Mutations in a minibinder against bifunctional NMN adenylyltransferase/Nudix hydrolase

The target is bifunctional NMN adenylyltransferase/Nudix hydrolase from the FCB group.

Target sequence: MTLFSYDYPRPMVTVDAVVFADGSGEKHVALVRRKNEPYKGSWALPGGFVEMDESLDKAVMRELQEETGLRNVPLTQLHCFGDPGRDPRGRTISVVFAGELLSKEALCANDDAAAAEWFPVNALPPLAFDHAAILAFVLAHFNFSQD

Starting binder, the first baseline: HSPRTEELLKRIEAAMDRIQKDKAAGAPAKVILEDMQELLDLLIEARESAKDDRSMQKSLRDMIHELRFMAQFYQHDPKVPINLDDFKERIRDM

Structure prediction before any mutation:
Amino acid sequence: MTLFSYDYPRPMVTVDAVVFADGSGEKHVALVRRKNEPYKGSWALPGGFVEMDESLDKAVMRELQEETGLRNVPLTQLHCFGDPGRDPRGRTISVVFAGELLSKEALCANDDAAAAEWFPVNALPPLAFDHAAILAFVLAHFNFSQD
Amino acid sequence: HSPRTEELLKRIEAAMDRIQKDKAAGAPAKVILEDMQELLDLLIEARESAKDDRSMQKSLRDMIHELRFMAQFYQHDPKVPINLDDFKERIRDM
Repeated sequence: MTLFSYDYPRPMVTVDAVVFADGSGEKHVALVRRKNEPYKGSWALPGGFVEMDESLDKAVMRELQEETGLRNVPLTQLHCFGDPGRDPRGRTISVVFAGELLSKEALCANDDAAAAEWFPVNALPPLAFDHAAILAFVLAHFNFSQD
Repeated sequence: HSPRTEELLKRIEAAMDRIQKDKAAGAPAKVILEDMQELLDLLIEARESAKDDRSMQKSLRDMIHELRFMAQFYQHDPKVPINLDDFKERIRDM
């Protein structure tokens, strides 16, 4: 494989997963603690770059499994976020998926993530990138912010 | 890791050093892009060599994508700085 050459720079595509679960009478969301720059040590949605020969659905499931250990989550492609400057690495467009589990499953940060944890949606930590805006959008879509 | 993987990681570090050395020496953009191509090929080879290590696989995939980003922007604007400090840290942590 080689470096690609273009007349103009191209955005890259990433995926992010917003996975909810019920716990202790309230909704939680699965977050991962970033291991590397940018935003090293900050919490973020599970996600990553899409491979060139990989569908978006496969990419989001792969990233979710690798970073949290969650498998077979029913995910729906919900919205895209692609504002300039959202990613300090370069121009990225994130395809955001969302889904729900009946209850919190054990998360496993398989050596490659600093941590994976469930957070109450009413007590979110500071988030990397534009993930706070992504979560606000998805929460409104699922009507969680009204309760 | 296997001895093959250890050898590839050492070659990756050397390739990163070469990019920085050539950049500091004012090498033409074509030379820097050729250095980046060598680093990319080594990262891909290391990813294949470490196929059973999910943590290394994830980290190497991310580095491959980020290197392609850097090379794309460098190709269009050779004044853009090339910062490999984070890559070096990730490789050392493997």

All structures and binding outcomes here are computed predictions, not laboratory measurements.

1. In binder helix 3, Q72 touches target P9 and hydrogen-bonds to the R10 backbone, while H76 meets target Y8 and P9. What follows from Q to K at position 72 with H to I at position 76? Result: A large predicted loss, so the baseline stands. The variant cannot be placed reliably; lysine may be repelled by target R10, but either mutation could be responsible.

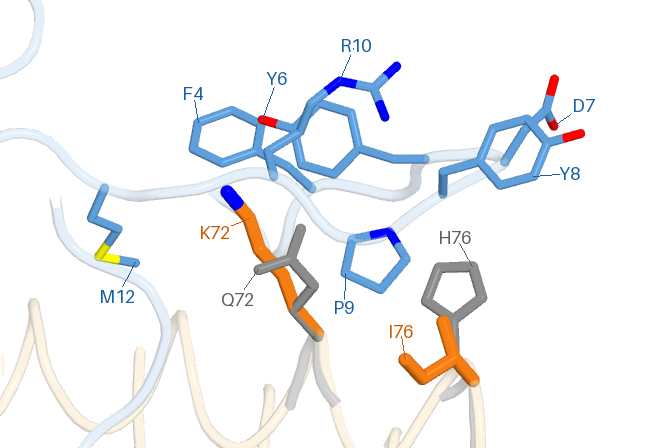
Positions 72 and 76 overlaid on the earlier pose near target Y8, P9 and R10, with old side chains gray, new ones orange and target residues blue. These views use one predicted model apiece and draw its polar contacts as dashes; the discussion ignores those that don't recur across predictions.

2. Binder R68, in helix 3, rests against target M1 and F4. How does R to Q at position 68 fare? Result: The variant is a better predicted binder and becomes the baseline. Q68 meets target M12, and binder K58 gains a hydrogen bond to the target's G47 backbone. A shorter, neutral side chain may let the helix settle better.

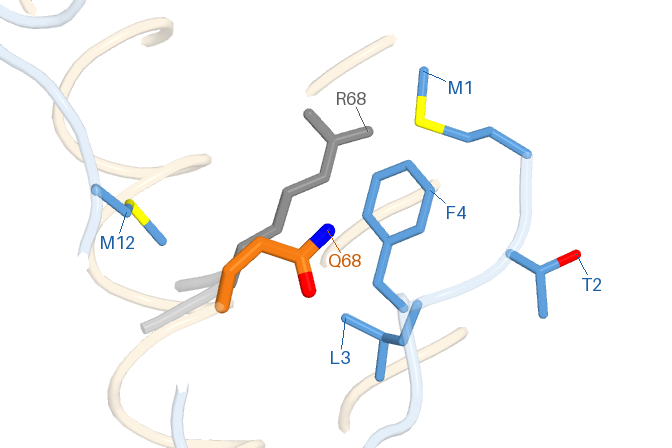
R to Q at position 68, near target M1, F4 and M12.

3. In binder helix 3, R54 contacts target N110 and S59 grazes target N36. What about R to I at position 54 with S to D at position 59? Result: A predicted gain, and both mutations are carried forward. I54 adds contact with target E66, while D59 forms a salt bridge with target K35 and a hydrogen bond to N36. These polar pairings plausibly help, though neither mutation is tested alone.

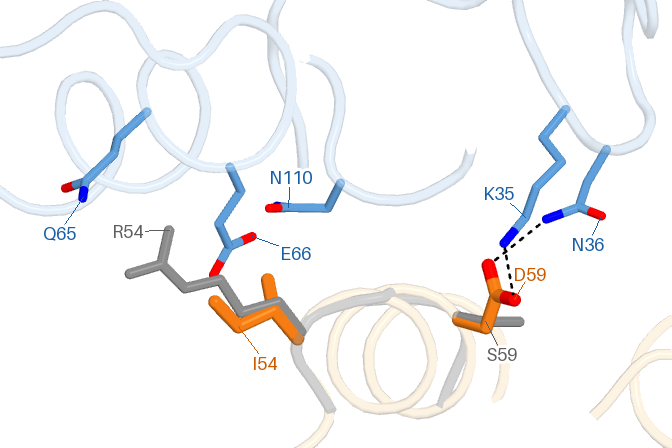
The mutations at positions 54 and 59, near target K35, N36, E66 and N110.

4. Binder L40, in helix 2, lies against target L3, and D62, in helix 3, skims target F49. What comes of L to D at position 40 with D to L at position 62? Result: The variant underperforms in silico. Both new residues touch the same partners, but the binder loses polar links to target K35, G47 and E51. Placing a charge beside nonpolar L3 may contribute.

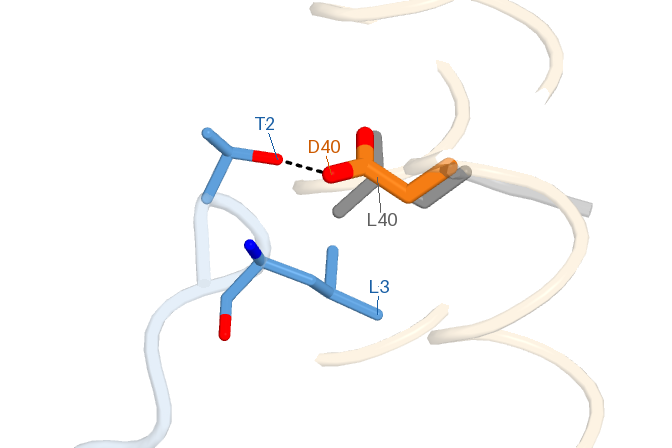
L to D at position 40, near target T2 and L3.

5. Binder K58, in helix 3, pairs with target E63 and E67 and hydrogen-bonds to the G47 backbone. What does K to Y at position 58 do? Result: It is computed to be strongly unfavorable. No dependable binding arrangement emerges, probably because bulky, neutral tyrosine cannot complement this acidic patch.

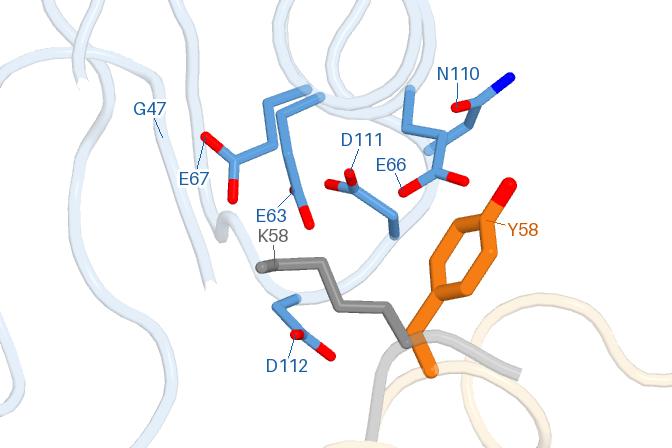
K to Y at position 58, near target G47, E63 and E67.

6. Binder R47, in helix 2, forms a salt bridge with target E51, and F73, in helix 3, touches target G90. How does R to E at position 47 with F to H at position 73 compare? Result: Predicted binding is about level, and neither is kept. The bridge disappears and H73 only brushes target R89 and G90, suggesting that the old contacts are dispensable.

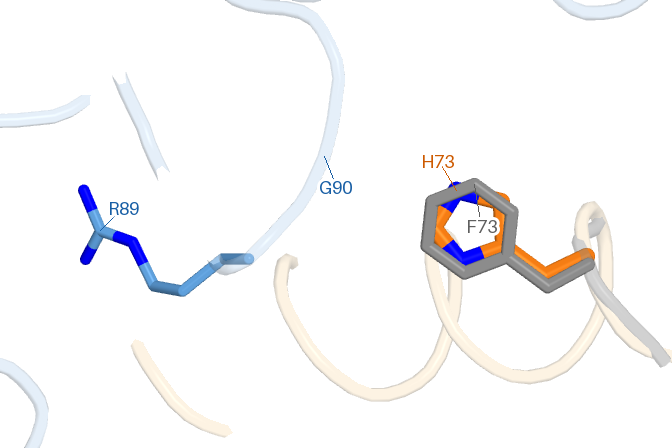
F to H at position 73, near target R89 and G90.

7. Binder F69, in helix 3, nestles among target M12, F49 and R89 through T92. What happens with F to I at position 69? Result: This is a poorer predicted binder. I69 retains only M12 and F49, so the short, branched side chain apparently cannot span the site.

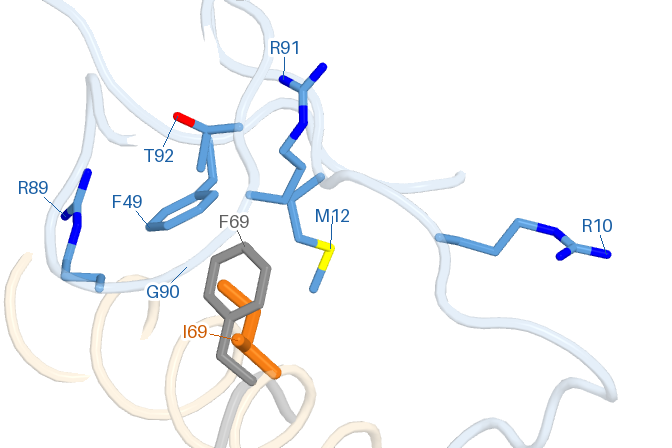
F to I at position 69, near target M12, F49 and R89 through T92.

8. In binder helix 3, D59 bonds with target K35 and N36, and H65 leans on target M12 and F49. What about D to W at position 59 with H to I at position 65? Result: The pair underperforms badly in silico. W59 touches K35 and hydrogen-bonds to target D112 but cannot form the salt bridge, while I65 keeps only F49. Either the missing charge pair or the lost M12 contact could matter.

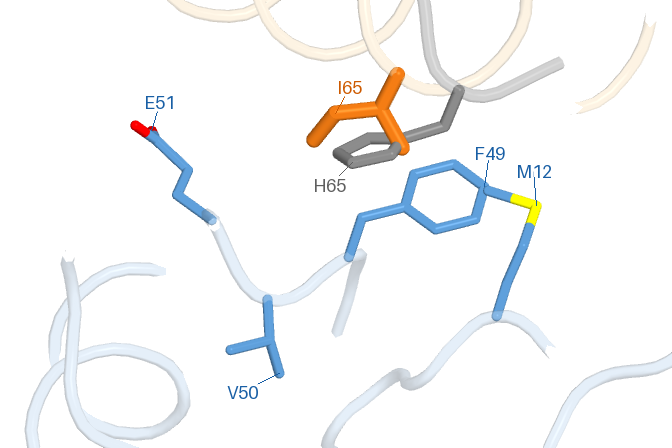
H to I at position 65, near target M12, F49 and E51.

9. The binder's F69 ring reaches from target M12 and F49 across to R89 through T92. How does F to L at position 69 fare? Result: A predicted loss. Leucine keeps M12, F49, R89 and G90 but misses R91 and T92. As with isoleucine, hydrophobicity seems insufficient without the ring's reach.

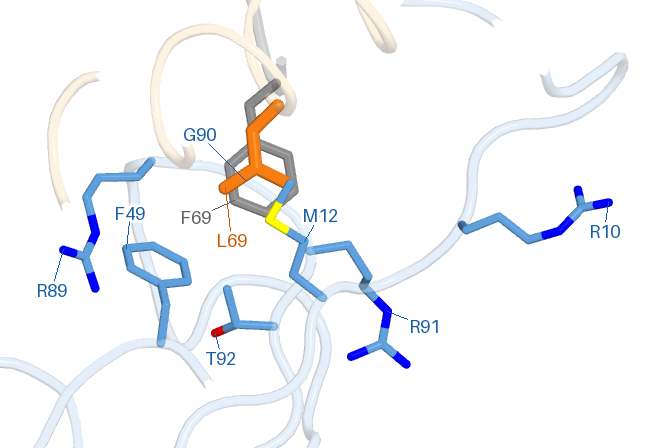
F to L at position 69, near target M12, F49 and R89 through T92.

10. In binder helix 3, E66 lies along target R89 in a salt bridge, and F73 meets target G90. What follows from E to D at position 66 with F to L at position 73? Result: The variant is a much poorer predicted binder. D66 keeps the bridge without the packing, L73 has no lasting contact, and binder D59 and H65 lose target N36 and M12, respectively. The smaller side chains may together unsettle the helix.

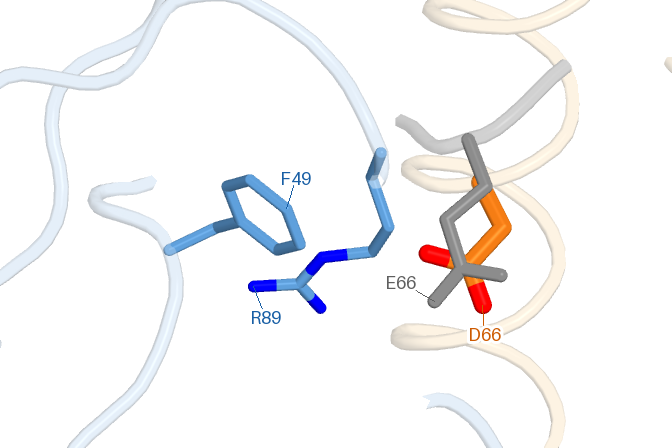
E to D at position 66, near target F49 and R89.

11. Binder A71, in helix 3, touches target L3, and E89, in helix 4, pairs with target K40. What comes of A to G at position 71 with E to A at position 89? Result: Little predicted change, so the baseline stays. G71 grazes target F4 and the K40 salt bridge vanishes, suggesting that it contributes little.

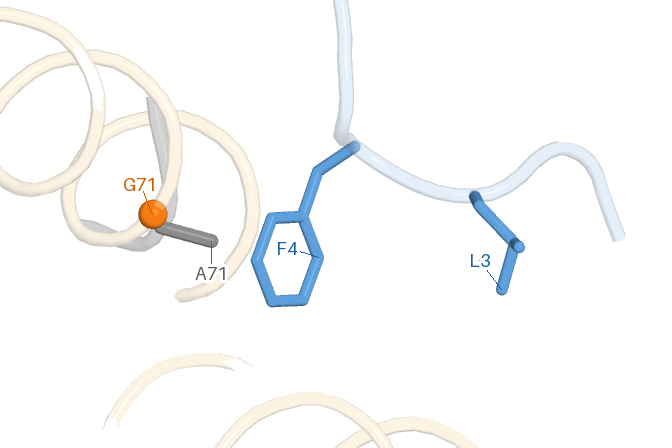
A to G at position 71, near target L3 and F4.

12. Binder M36, in helix 2, makes glancing contact with target L3. What does M to R at position 36 do? Result: It is computed to be unfavorable. R36 touches L3 just as lightly, and the contacts do not explain the loss.

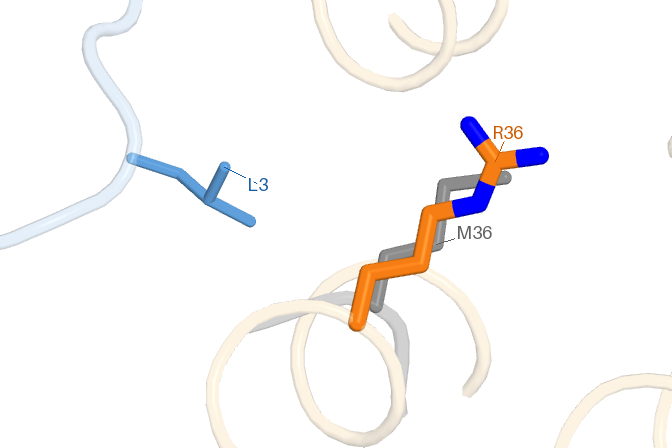
M to R at position 36, near target L3.

13. Binder L33, in helix 2, brushes target L3, and binder Q72 hydrogen-bonds to the target's R10 backbone. How does L to K at position 33 with Q to M at position 72 compare? Result: It roughly matches the baseline in silico and is not kept. K33 still brushes L3, while M72 gives up the hydrogen bond. A new one from binder Q75 to the target's Y6 backbone may compensate.

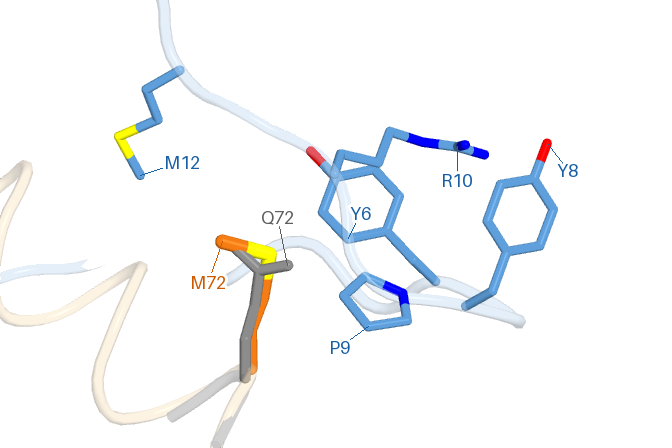
Q to M at position 72, near target Y6 and R10.

14. Binder D59 bonds with target K35 and N36, and binder E66 with target R89. What happens with D to L at position 59 and E to Q at position 66? Result: A predicted loss. Both positions lose their salt bridges, and binder S55 loses its hydrogen bond to K35. New bridges from binder K58 to target E66 and binder D62 to target R89 apparently fail to compensate.

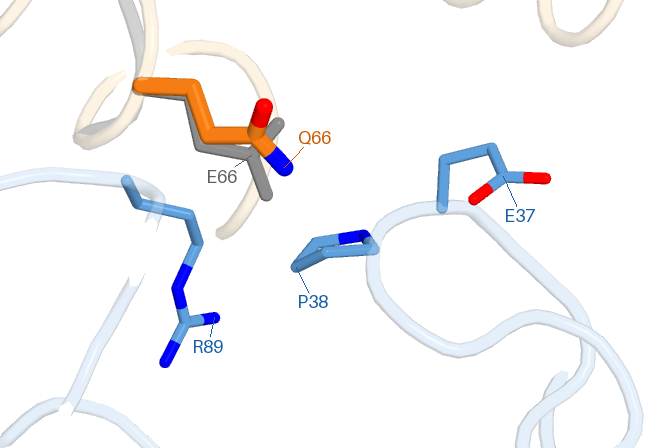
E to Q at position 66, near target E37 and R89.

15. Binder D41, in helix 2, skims target M1, while binder K58 engages target G47, E63 and E67. What about D to G at position 41 with K to R at position 58? Result: The pair is computed to be about neutral and is left behind. G41 makes no stable contact. R58 loses G47 and E63 but touches target E66 and keeps the E67 bridge, so retaining positive charge may suffice.

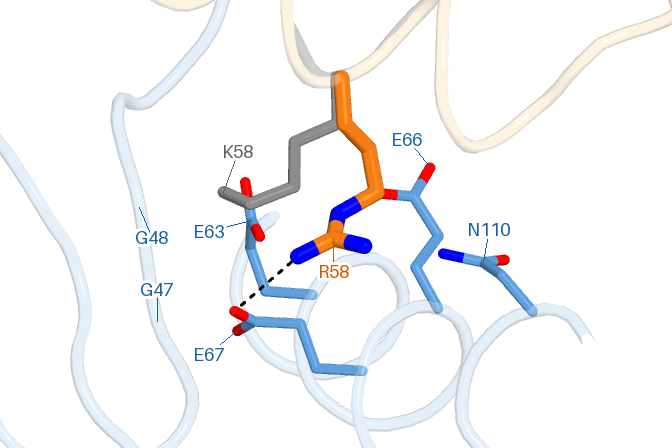
K to R at position 58, near target E63, E66 and E67.

16. In binder helix 2, L40 contacts target L3, and I44 has no consistent target partner. How does L to A at position 40 with I to E at position 44 fare? Result: A large predicted gain, making this the baseline. A40 still touches L3 and E44 remains unpartnered. Binder L67 now reaches L3 and binder Q75 bonds to the target's Y6 backbone, although binder R47 and E66 lose their salt bridges. Less bulk may accommodate the target's N-terminal segment better, but the mutations' effects cannot be separated.

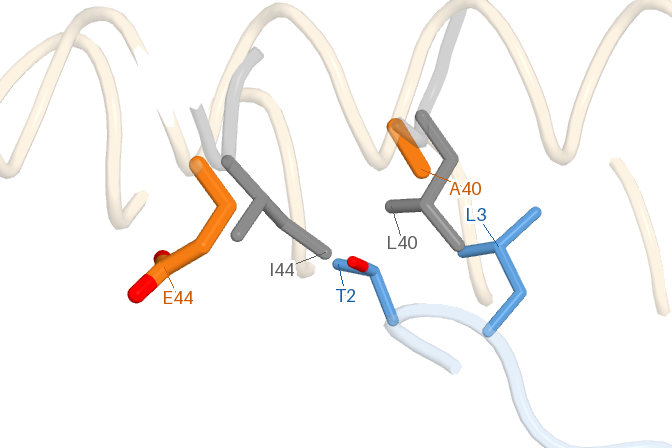
The mutations at positions 40 and 44, near target T2 and L3.

17. Binder N83, in a loop, has no regular target contact, while D86, in helix 4, touches target E37. What follows from N to R at position 83 with D to F at position 86? Result: No clear predicted change, and neither is kept. R83 stays free and F86 still touches E37, suggesting tolerant positions.

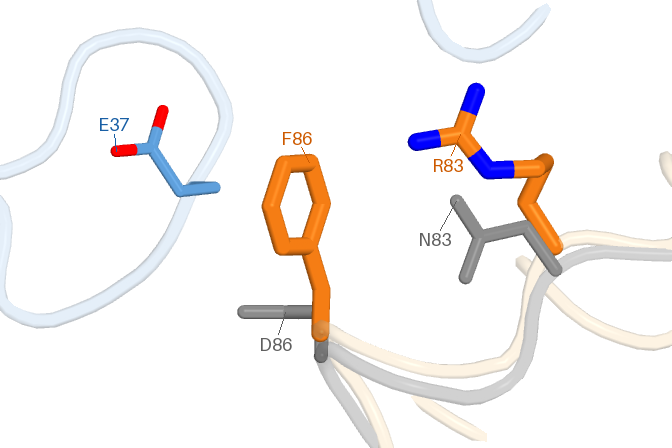
The mutations at positions 83 and 86, with target E37.

18. In this baseline, binder Q68 contacts target L3, F4 and M12 and hydrogen-bonds to the F4 backbone. What does Q to L at position 68 do? Result: The variant is a far poorer predicted binder. L68 keeps L3 and M12 but loses F4, while binder H65 loses its hydrogen bond to target E51 and binder L67 leaves L3. Glutamine's amide probably anchors the target backbone in a way leucine cannot.

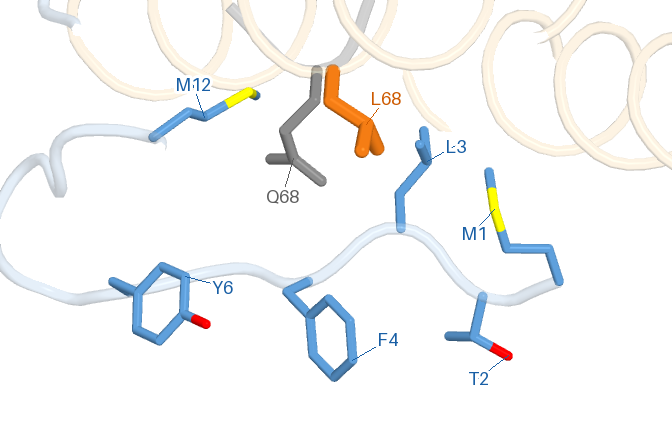
Q to L at position 68, near target L3, F4 and M12.

The best design is variant 16, a far better predicted binder than the start, carrying A40, E44, I54, D59 and Q68: HSPRTEELLKRIEAAMDRIQKDKAAGAPAKVILEDMQELADLLEEARESAKDDISMQKDLRDMIHELQFMAQFYQHDPKVPINLDDFKERIRDM

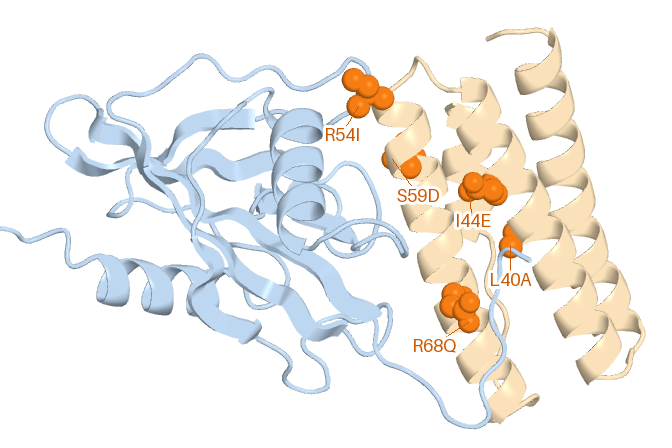
The final complex, with the target pale blue, the binder pale orange and side chains that differ from the start as orange spheres.

The predictions favor an interface carried by binder helix 3. It needs a positive side chain at 58 for target E63 and E67, phenylalanine at 69 for the site around target M12, F49 and T92, and glutamine at 68 for the target's F4 backbone. Paired mutations give less direct support for binder D59 facing target K35, H65 beside target M12 and E51, and E66 along target R89. In helix 2, they favor small A40 near target L3 together with E44.

The predictions disfavor tyrosine at binder position 58, smaller aliphatic residues at 69, leucine at 68, arginine at 36, and the pairs K72 with I76 and D40 with L62. Salt bridges from binder R47 and E89 appear optional.